# Designing a minibinder against archease

An aspartate sits on a helix of protein archease from Candidatus Pacearchaeota, offering its negative charge to both a tyrosine and an arginine of a 64-residue minibinder. We follow that binder through a series of substitutions. All structures and changes in binding here are computed predictions, not measurements.

The target sequence: MVTRKFEFLEHTADIKFRAYGSDLNEIFENSAYALKEVMVGGKVKGKNKKKFLIINPVSLRIDLKRLLYSFLEKFLILIDTEGQILAEIKKIKIDEKNGRLEAVFLTDNIKNYNTMTDVKAVTYNDMIVSKEKKFAQVVVDV

The starting binder: SAARFAAYRGRVIATLEEKYSARGITKAQFDRAVDDNGLRQADNLDVLRRRVRGVKAQLERLLQ

Predicted structure:
């Protein structure tokens, strides 16, 4: 007799944040800091210099949501491939018309910090990117 | 979702391939390391991270 009266199923939780900024560069920068804070609270020392170059597909060149999604996801990939967590963004330049983002930033080994929450994914759910209202809103799966 | 995770895993693999290609790893060498370590079959983040470490270790030995 193998009967299970009940079982607990894996359930993902969501975290929603708004990141504010006076321009698109600052909005994206603060979105990256919000993502970092979800995973590691507090200061991260800048030990290693890294660079991102992100270019939207031609068909989605002017899609700011896709650009933000790709930007934030690359920080998750950085953790999963190199074990590095964002410390500080030194430079960010967004060419909206060409769907291009360049960033220079500092990282550290994530093992040096107490991780609070694993972020499983950045999502498009309820995503907002508004230069006019000066914020982005992002939901991440944890 | 399983589909979203599979897509994410694909982007992790592509990122690794780009980085190691720049260091002289051939596609055949890269694919062999991915297959040897079962990276394409990783079905959650913890397994993904472990298998990425295996792929990197194998590729770093080739670069020595």
């Amino acid at each position: 007799m193998v009967t299970r009266k009940f079982e607990f199923l894996e359930h993902t939780a969501d975290i929603k944040f708004r990141a504010y900024g006076s321009d698109l560069n600052e909005i994206f920068e603060n979105s990256a800091y919000a993502l970092k804070e979800v995973m590691v609270g507090g200061k991260v020392k800048g030990k290693n210099k890294k660079k991102f170059l992100i270019i939207n597909p031609v068909s989605l060149r002017i899609d700011l949501k896709r650009l933000l999604y790709s930007f934030l996801e690359k920080f998750l990939i950085l953790i999963d491939t190199e074990g590095q967590i964002l410390a500080e963004i030194k430079k960010i330049k967004i060419d909206e018309k060409n769907g291009r983002l360049e960033a220079v930033f500092l990282t550290d080994n994530i093992k040096n910090y107490n991780t609070m929450t694993d972020v499983k994914a950045v999502t498009y759910n309820d995503m907002i990117v508004s230069k006019e209202k000066k914020f982005a809103q992002v939901v991440v799966d944890v | 979702s399983a589909a979203r995770f599979a897509a994410y895993r694909g982007r992790v693999i592509a990122t690794l391939e780009e980085k190691y290609s720049a260091r002289g790893i051939t596609k055949a060498q890269f694919d062999r390391a991915v297959d040897d370590n079962g990276l394409r079959q990783a079905d959650n983040l913890d397994v993904l991270r472990r298998r990425v470490r295996g792929v990197k270790a194998q590729l770093e030995r080739l670069l020595q």

That aspartate is the target's D80. Its helical neighbors include hydrophobic L76 and I77, polar T81, and acidic E73 and E82, with D118 on a nearby loop. The binder faces this surface with helices 1 and 3. Each trial modifies the running best, initially the starting binder, and is judged against it.

## 1. L45R

The binder's L45, on helix 3, only grazes target D80 and V119. Does predicted binding survive L45R intact?

Yes, and it improves. R45 forms salt bridges with target D80 and D118, hydrogen-bonds to the backbone of L76 and V119, and lies against L76 and K120. Arginine's long, charged side chain probably satisfies polar groups that leucine cannot. L45R joins the running best.

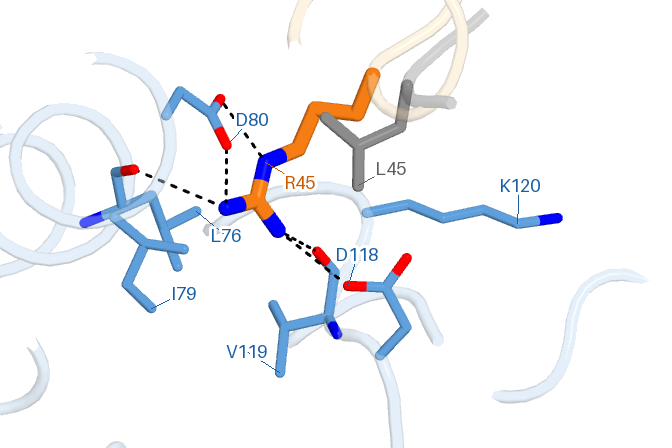
L45R, with the old side chain in gray, the new one in orange, and target residues including L76, D80, D118 and V119 in blue. Throughout, dashed lines are the polar contacts of just the one model drawn; a bond that most other predictions lack is treated as absent in the text.

## 2. R4F+R45A

On helix 1, the binder's R4 skims target A121 and D141, while R45 on helix 3 bridges D80 and D118. Following R4F+R45A, how does the binder compare with the running best?

It is predicted to bind far worse. F4 rests on target A121, but A45 holds no lasting contact. Losing the R45 network is a likely cause, though the paired substitutions cannot be separated here. Neither is kept.

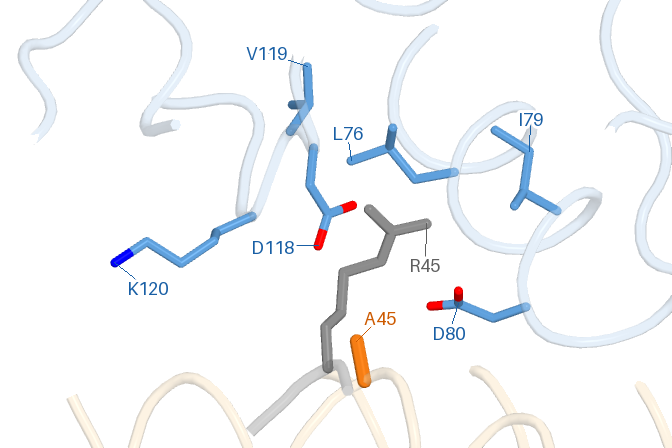
R45A beside target L76, D80, D118 and V119.

## 3. L16Y+L48F

The binder's L16, on helix 1, leans on target T81, and L48, on helix 3, brushes D80. Plainly put, does L16Y+L48F help or harm binding?

It harms predicted binding severely. The binder has no reliable placement on the target, so there are no new contacts to read. Either aromatic ring may be too bulky for the space a leucine occupies. The running best stands.

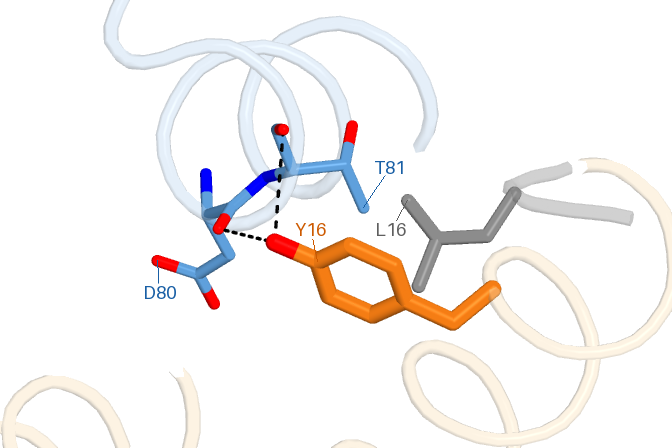
L16Y near target D80 and T81.

## 4. K19L+R49H

The binder's K19, on helix 1, just reaches target E82. Its R49, on helix 3, presses on D80 and forms salt bridges with D80 and D118. True or false: K19L+R49H binds less tightly than the running best?

True, and by a wide predicted margin. L19 sits against target E82, while H49 only skims I79 and D80. Histidine is mostly neutral, so both substitutions remove positive charge beside an acidic surface, a plausible cause of the loss. Both are dropped.

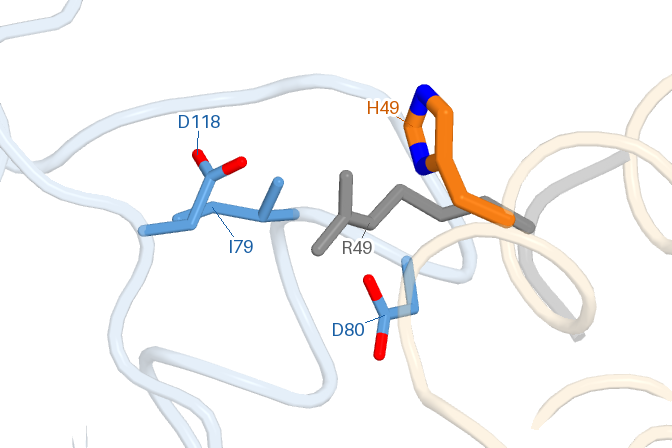
R49H beside target I79, D80 and D118.

## 5. R4Y

The binder's R4 has only glancing contact with A121 and D141 on the target's strands. Does binding come through R4Y intact?

Yes, predicted binding is about the same. Y4 hydrogen-bonds to target E73 and rests on A121, and binder D46 no longer sits close to the like-charged target D118. These apparent gains bring no net benefit, suggesting that position 4 is peripheral. R4 stays.

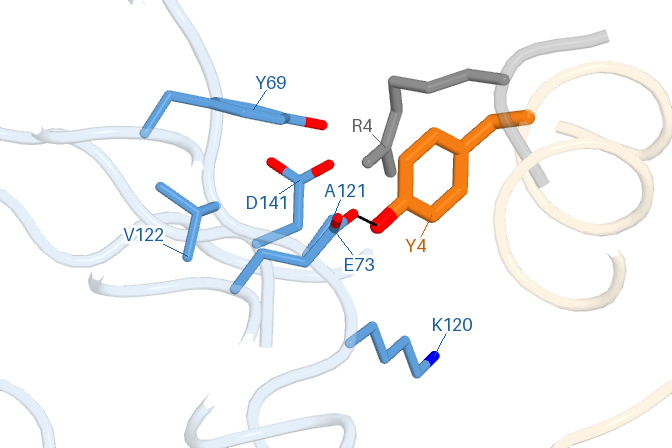
R4Y among target E73, A121 and D141.

## 6. T15I+K19R

Along helix 1, the binder's T15 lies against target I77, and K19 grazes E82. After T15I+K19R, how does binding compare with that of the running best?

It is predicted to be worse. I15 still covers target I77, and R19 gains close contact and a salt bridge with E82. These favorable-looking contacts do not explain the decline, and neither substitution can be singled out. The pair is set aside.

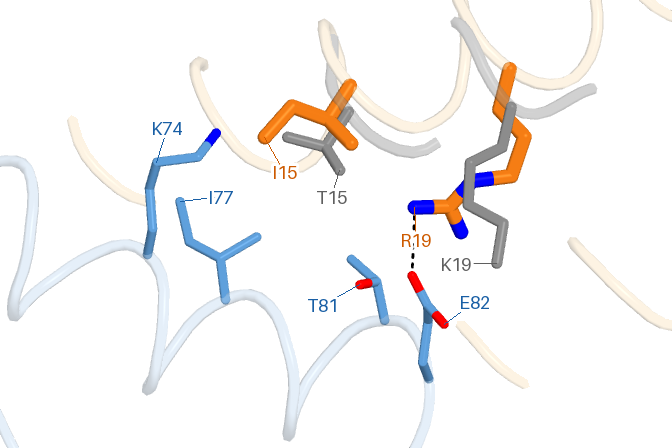
T15I+K19R with target I77, T81 and E82.

## 7. R49K

The binder's R49 rests on target D80 and pairs with the charges of D80 and D118. Does R49K help or harm?

Neither, really, in the prediction. K49 stays against target D80 but loses the salt bridges. Those particular bridges therefore seem dispensable, perhaps because a positive charge near the acidic patch is enough. The running best keeps R49.

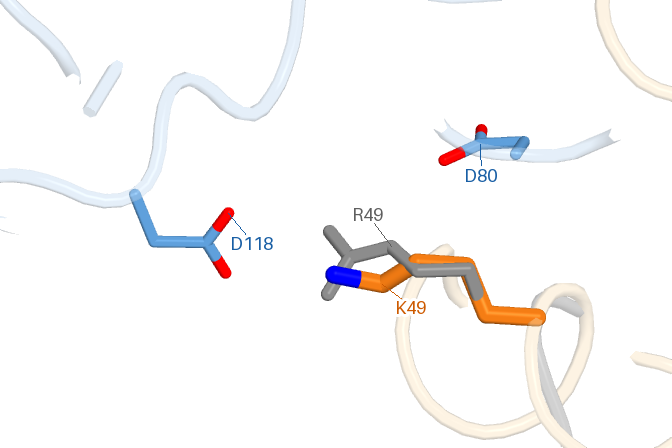
R49K next to target D80 and D118.

## 8. Y8L

The binder's Y8, on helix 1, nestles against target E73, L76 and I77, hydrogen-bonding to D80 and the backbone of L76 and I77. True or false: Y8L binds less tightly than the running best?

True, it is predicted to bind much less tightly. L8 touches target E73 and I77 but loses L76 and the hydrogen bonds, and binder R49 stops pressing on D80. New contacts from binder R4 to target A121 and T123, and from binder R11 to target Y69, do not compensate. Leucine probably lacks the reach and polar tip this spot needs, and Y8 stays.

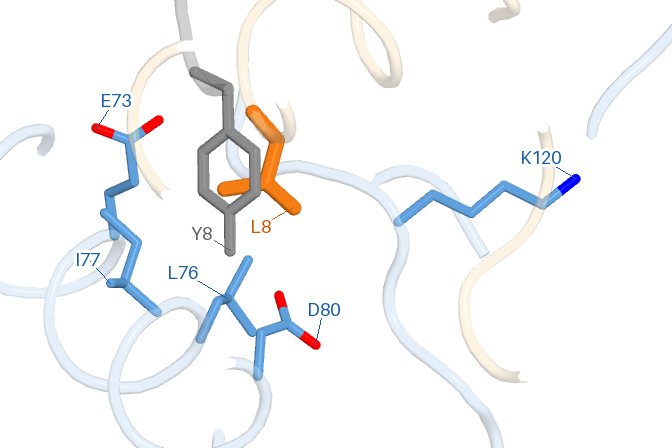
Y8L facing target E73, L76, I77 and D80.

## 9. L48M

The binder's L48 makes only faint contact with target D80. Does binding survive L48M intact?

Yes, it is modelled as essentially unchanged. The flexible methionine settles against target D80, but a nonpolar side chain presumably gains little from touching a carboxylate. The substitution is not carried forward.

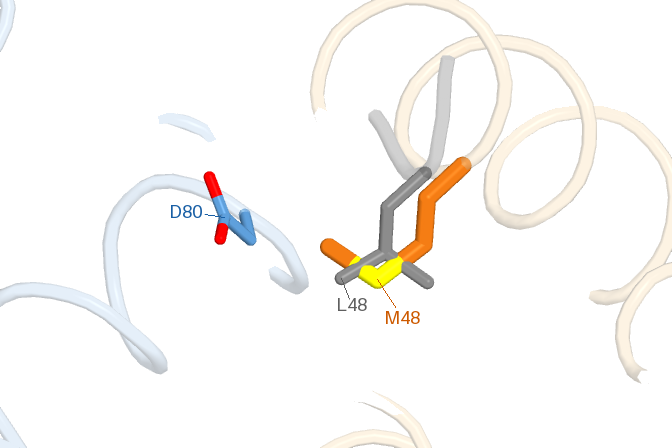
L48M beside target D80.

## 10. R11K

The binder's R11, on helix 1, lies along target E73 and forms a salt bridge with it. Following R11K, how does the binder compare with the running best?

It is expected to bind comparably. K11 retains the salt bridge to target E73 while giving up the packing, which suggests that charge matters more here than arginine's shape. The running best is unchanged.

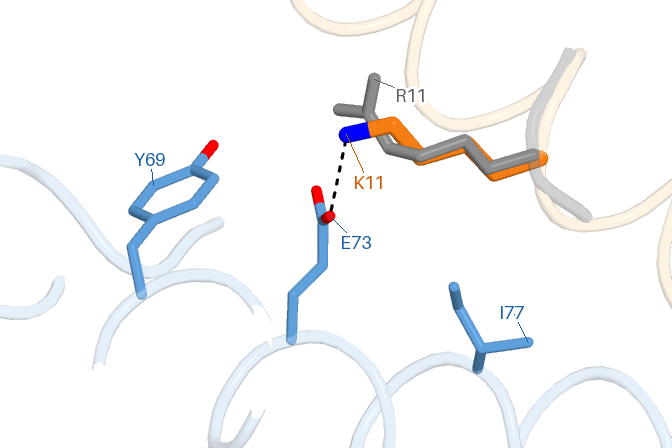
R11K with target Y69, E73 and I77.

## 11. R11E+V52R

The binder's R11 pairs with target E73, while V52, on helix 3, lightly touches D80 and T81. In plain terms, does R11E+V52R help or harm?

It does great harm to predicted binding, and no dependable bound arrangement emerges. E11 could repel target E73, and R52 could crowd a space that suits the smaller valine. Either or both may be responsible, and neither is kept.

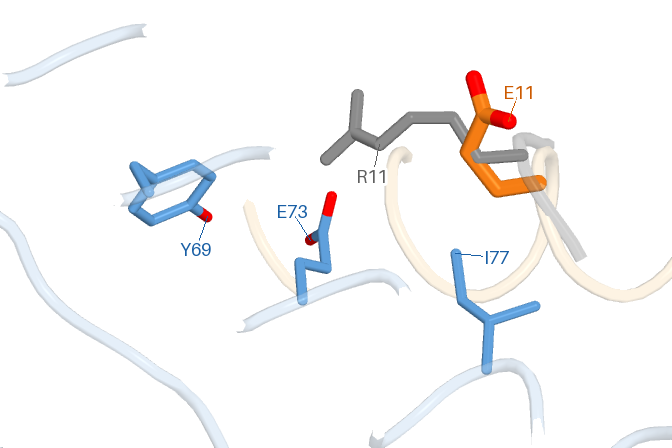
R11E near target Y69, E73 and I77.

## 12. Y8F+R11K

The binder's Y8 hydrogen-bonds to target D80 and the backbone of L76 and I77, and R11 pairs with E73. True or false: Y8F+R11K binds less tightly than the running best?

True, computed binding is far weaker. F8 lies against target L76, I77 and D80 without hydrogen bonds, and binder R45 loses its bond to the L76 backbone. K11 keeps the E73 salt bridge and touches I77. Since R11K alone changes little, the missing tyrosine hydroxyl is the likely cause. The pair is discarded.

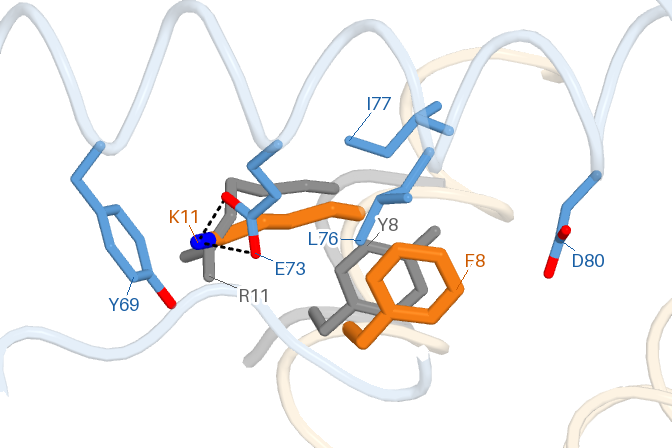
Y8F+R11K against target E73, L76, I77 and D80.

## 13. R4K+L48N

The binder's R4 brushes target A121 and D141, and its L48 grazes D80. Does binding hold up under R4K+L48N?

No, it is predicted to weaken. K4 makes no consistent target contact, and N48 still only grazes D80. Such small shifts neither explain the loss nor show which substitution causes it. The running best stands.

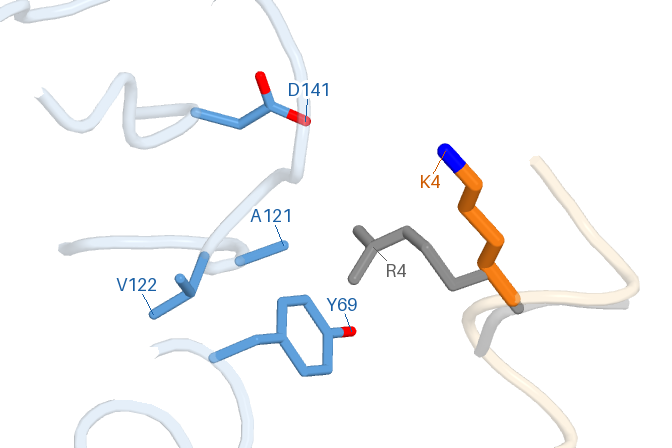
R4K near target A121, V122 and D141.

## 14. L16N

The binder's L16 rests against target T81. With L16N, how does the binder measure up to the running best?

It is predicted to bind far worse, and its position on the target becomes uncertain. This time the effect belongs to position 16 alone. Leucine probably supplies a hydrophobic fit, against T81 or within the binder's own fold, that polar asparagine cannot. L16 stays.

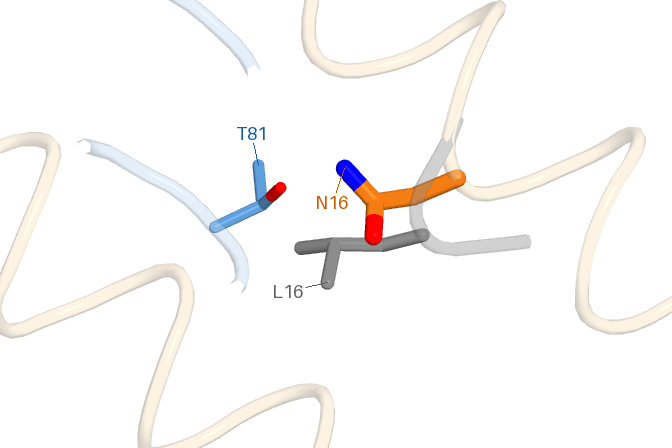
L16N beside target T81.

## 15. A7G+G10A

The binder's A7 and G10, both on helix 1, have no persistent contact with the target. Does A7G+G10A help or harm binding?

It helps, according to the prediction. Neither new residue engages the target, so contacts do not explain the gain. Moving the flexible glycine might alter how helix 1 settles around binder Y8, but that is conjecture. Both substitutions enter the running best alongside L45R.

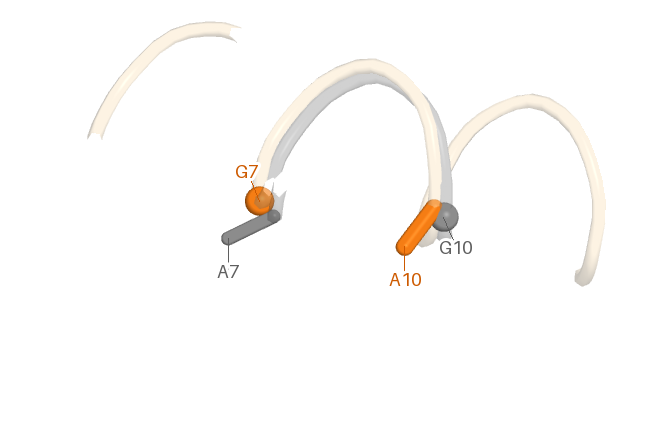
A7G+G10A on the binder, with no target residue close enough to draw.

## 16. T15V

The binder's T15 sits against target I77. True or false: T15V binds less tightly than the running best?

False; predicted binding is roughly equal. V15 keeps the contact with target I77. Valine resembles threonine in shape but has no hydroxyl, so this position probably contributes through fit more than polarity. T15 is retained.

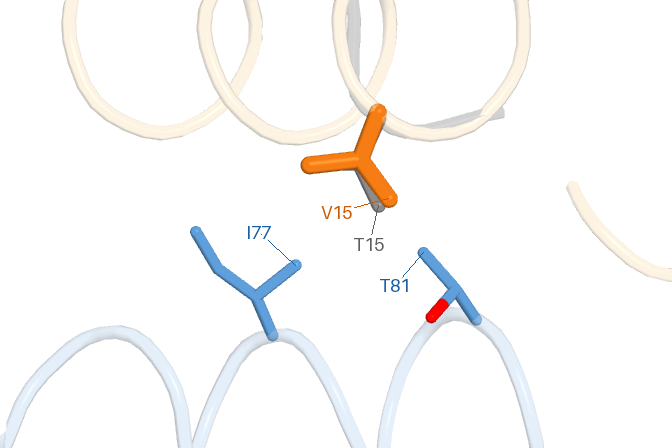
T15V next to target I77 and T81.

## 17. L48T

On helix 3, the binder's L48 still only skims target D80. Does binding survive L48T intact?

Yes, and it is predicted to improve. T48 has no stable target contact, so the interface offers no direct explanation. A smaller side chain may leave binder R45 and R49 more room around target D80, although size is unlikely to be the whole story, given the decline with R4K+L48N. L48T is kept.

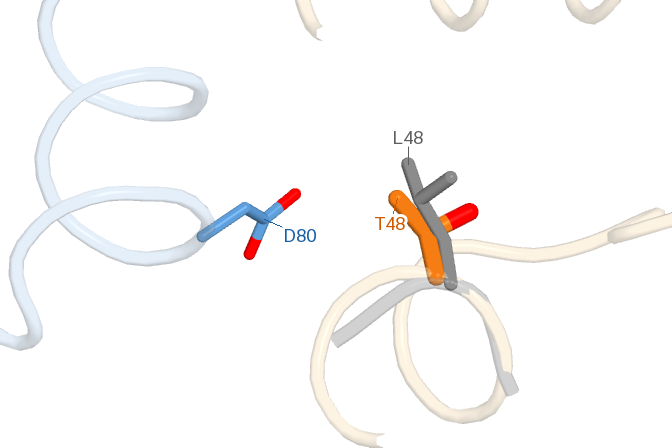
L48T near target D80.

## What this target wants from a binder

The best design overall carries A7G+G10A+L45R+L48T and is predicted to bind far better than the starting binder, with a confidently modelled interface.

Its sequence: SAARFAGYRARVIATLEEKYSARGITKAQFDRAVDDNGLRQADNRDVTRRRVRGVKAQLERLLQ

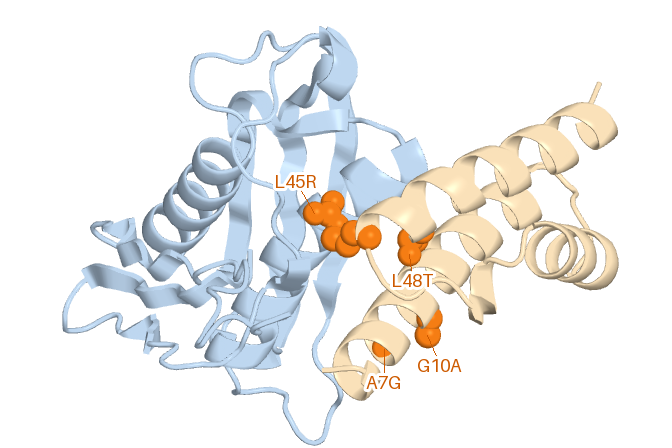
The final complex, with the target in pale blue, the binder in pale orange, and side chains that differ from the start as orange spheres.

The predictions favor a binder that surrounds target D80 with hydrogen-bond donors and positive charge. Tyrosine at binder position 8 appears central, with its ring against target L76 and I77 and its hydroxyl bonded to D80. Arginine at 45 engages the same aspartate and the backbone of L76 and V119. Leucine is favored at 16, against target T81.

Around that center, arginine and lysine do about equally well at binder position 11, facing target E73, and at 49, facing D80. Threonine or valine suits position 15 over target I77, and arginine or tyrosine suits position 4. In the final design, binder K19 pairs with target E82, and binder K56 bonds to the T81 backbone. Threonine at 48, and glycine at 7 together with alanine at 10, are favored without lasting target contact.

The predictions argue against removing the Y8 hydroxyl or replacing L16 with asparagine. With less certainty, because the evidence comes from paired substitutions, they also discourage stripping or reversing positive charges opposite the target's acidic residues, and crowding binder positions 16, 48 or 52 with bulky side chains.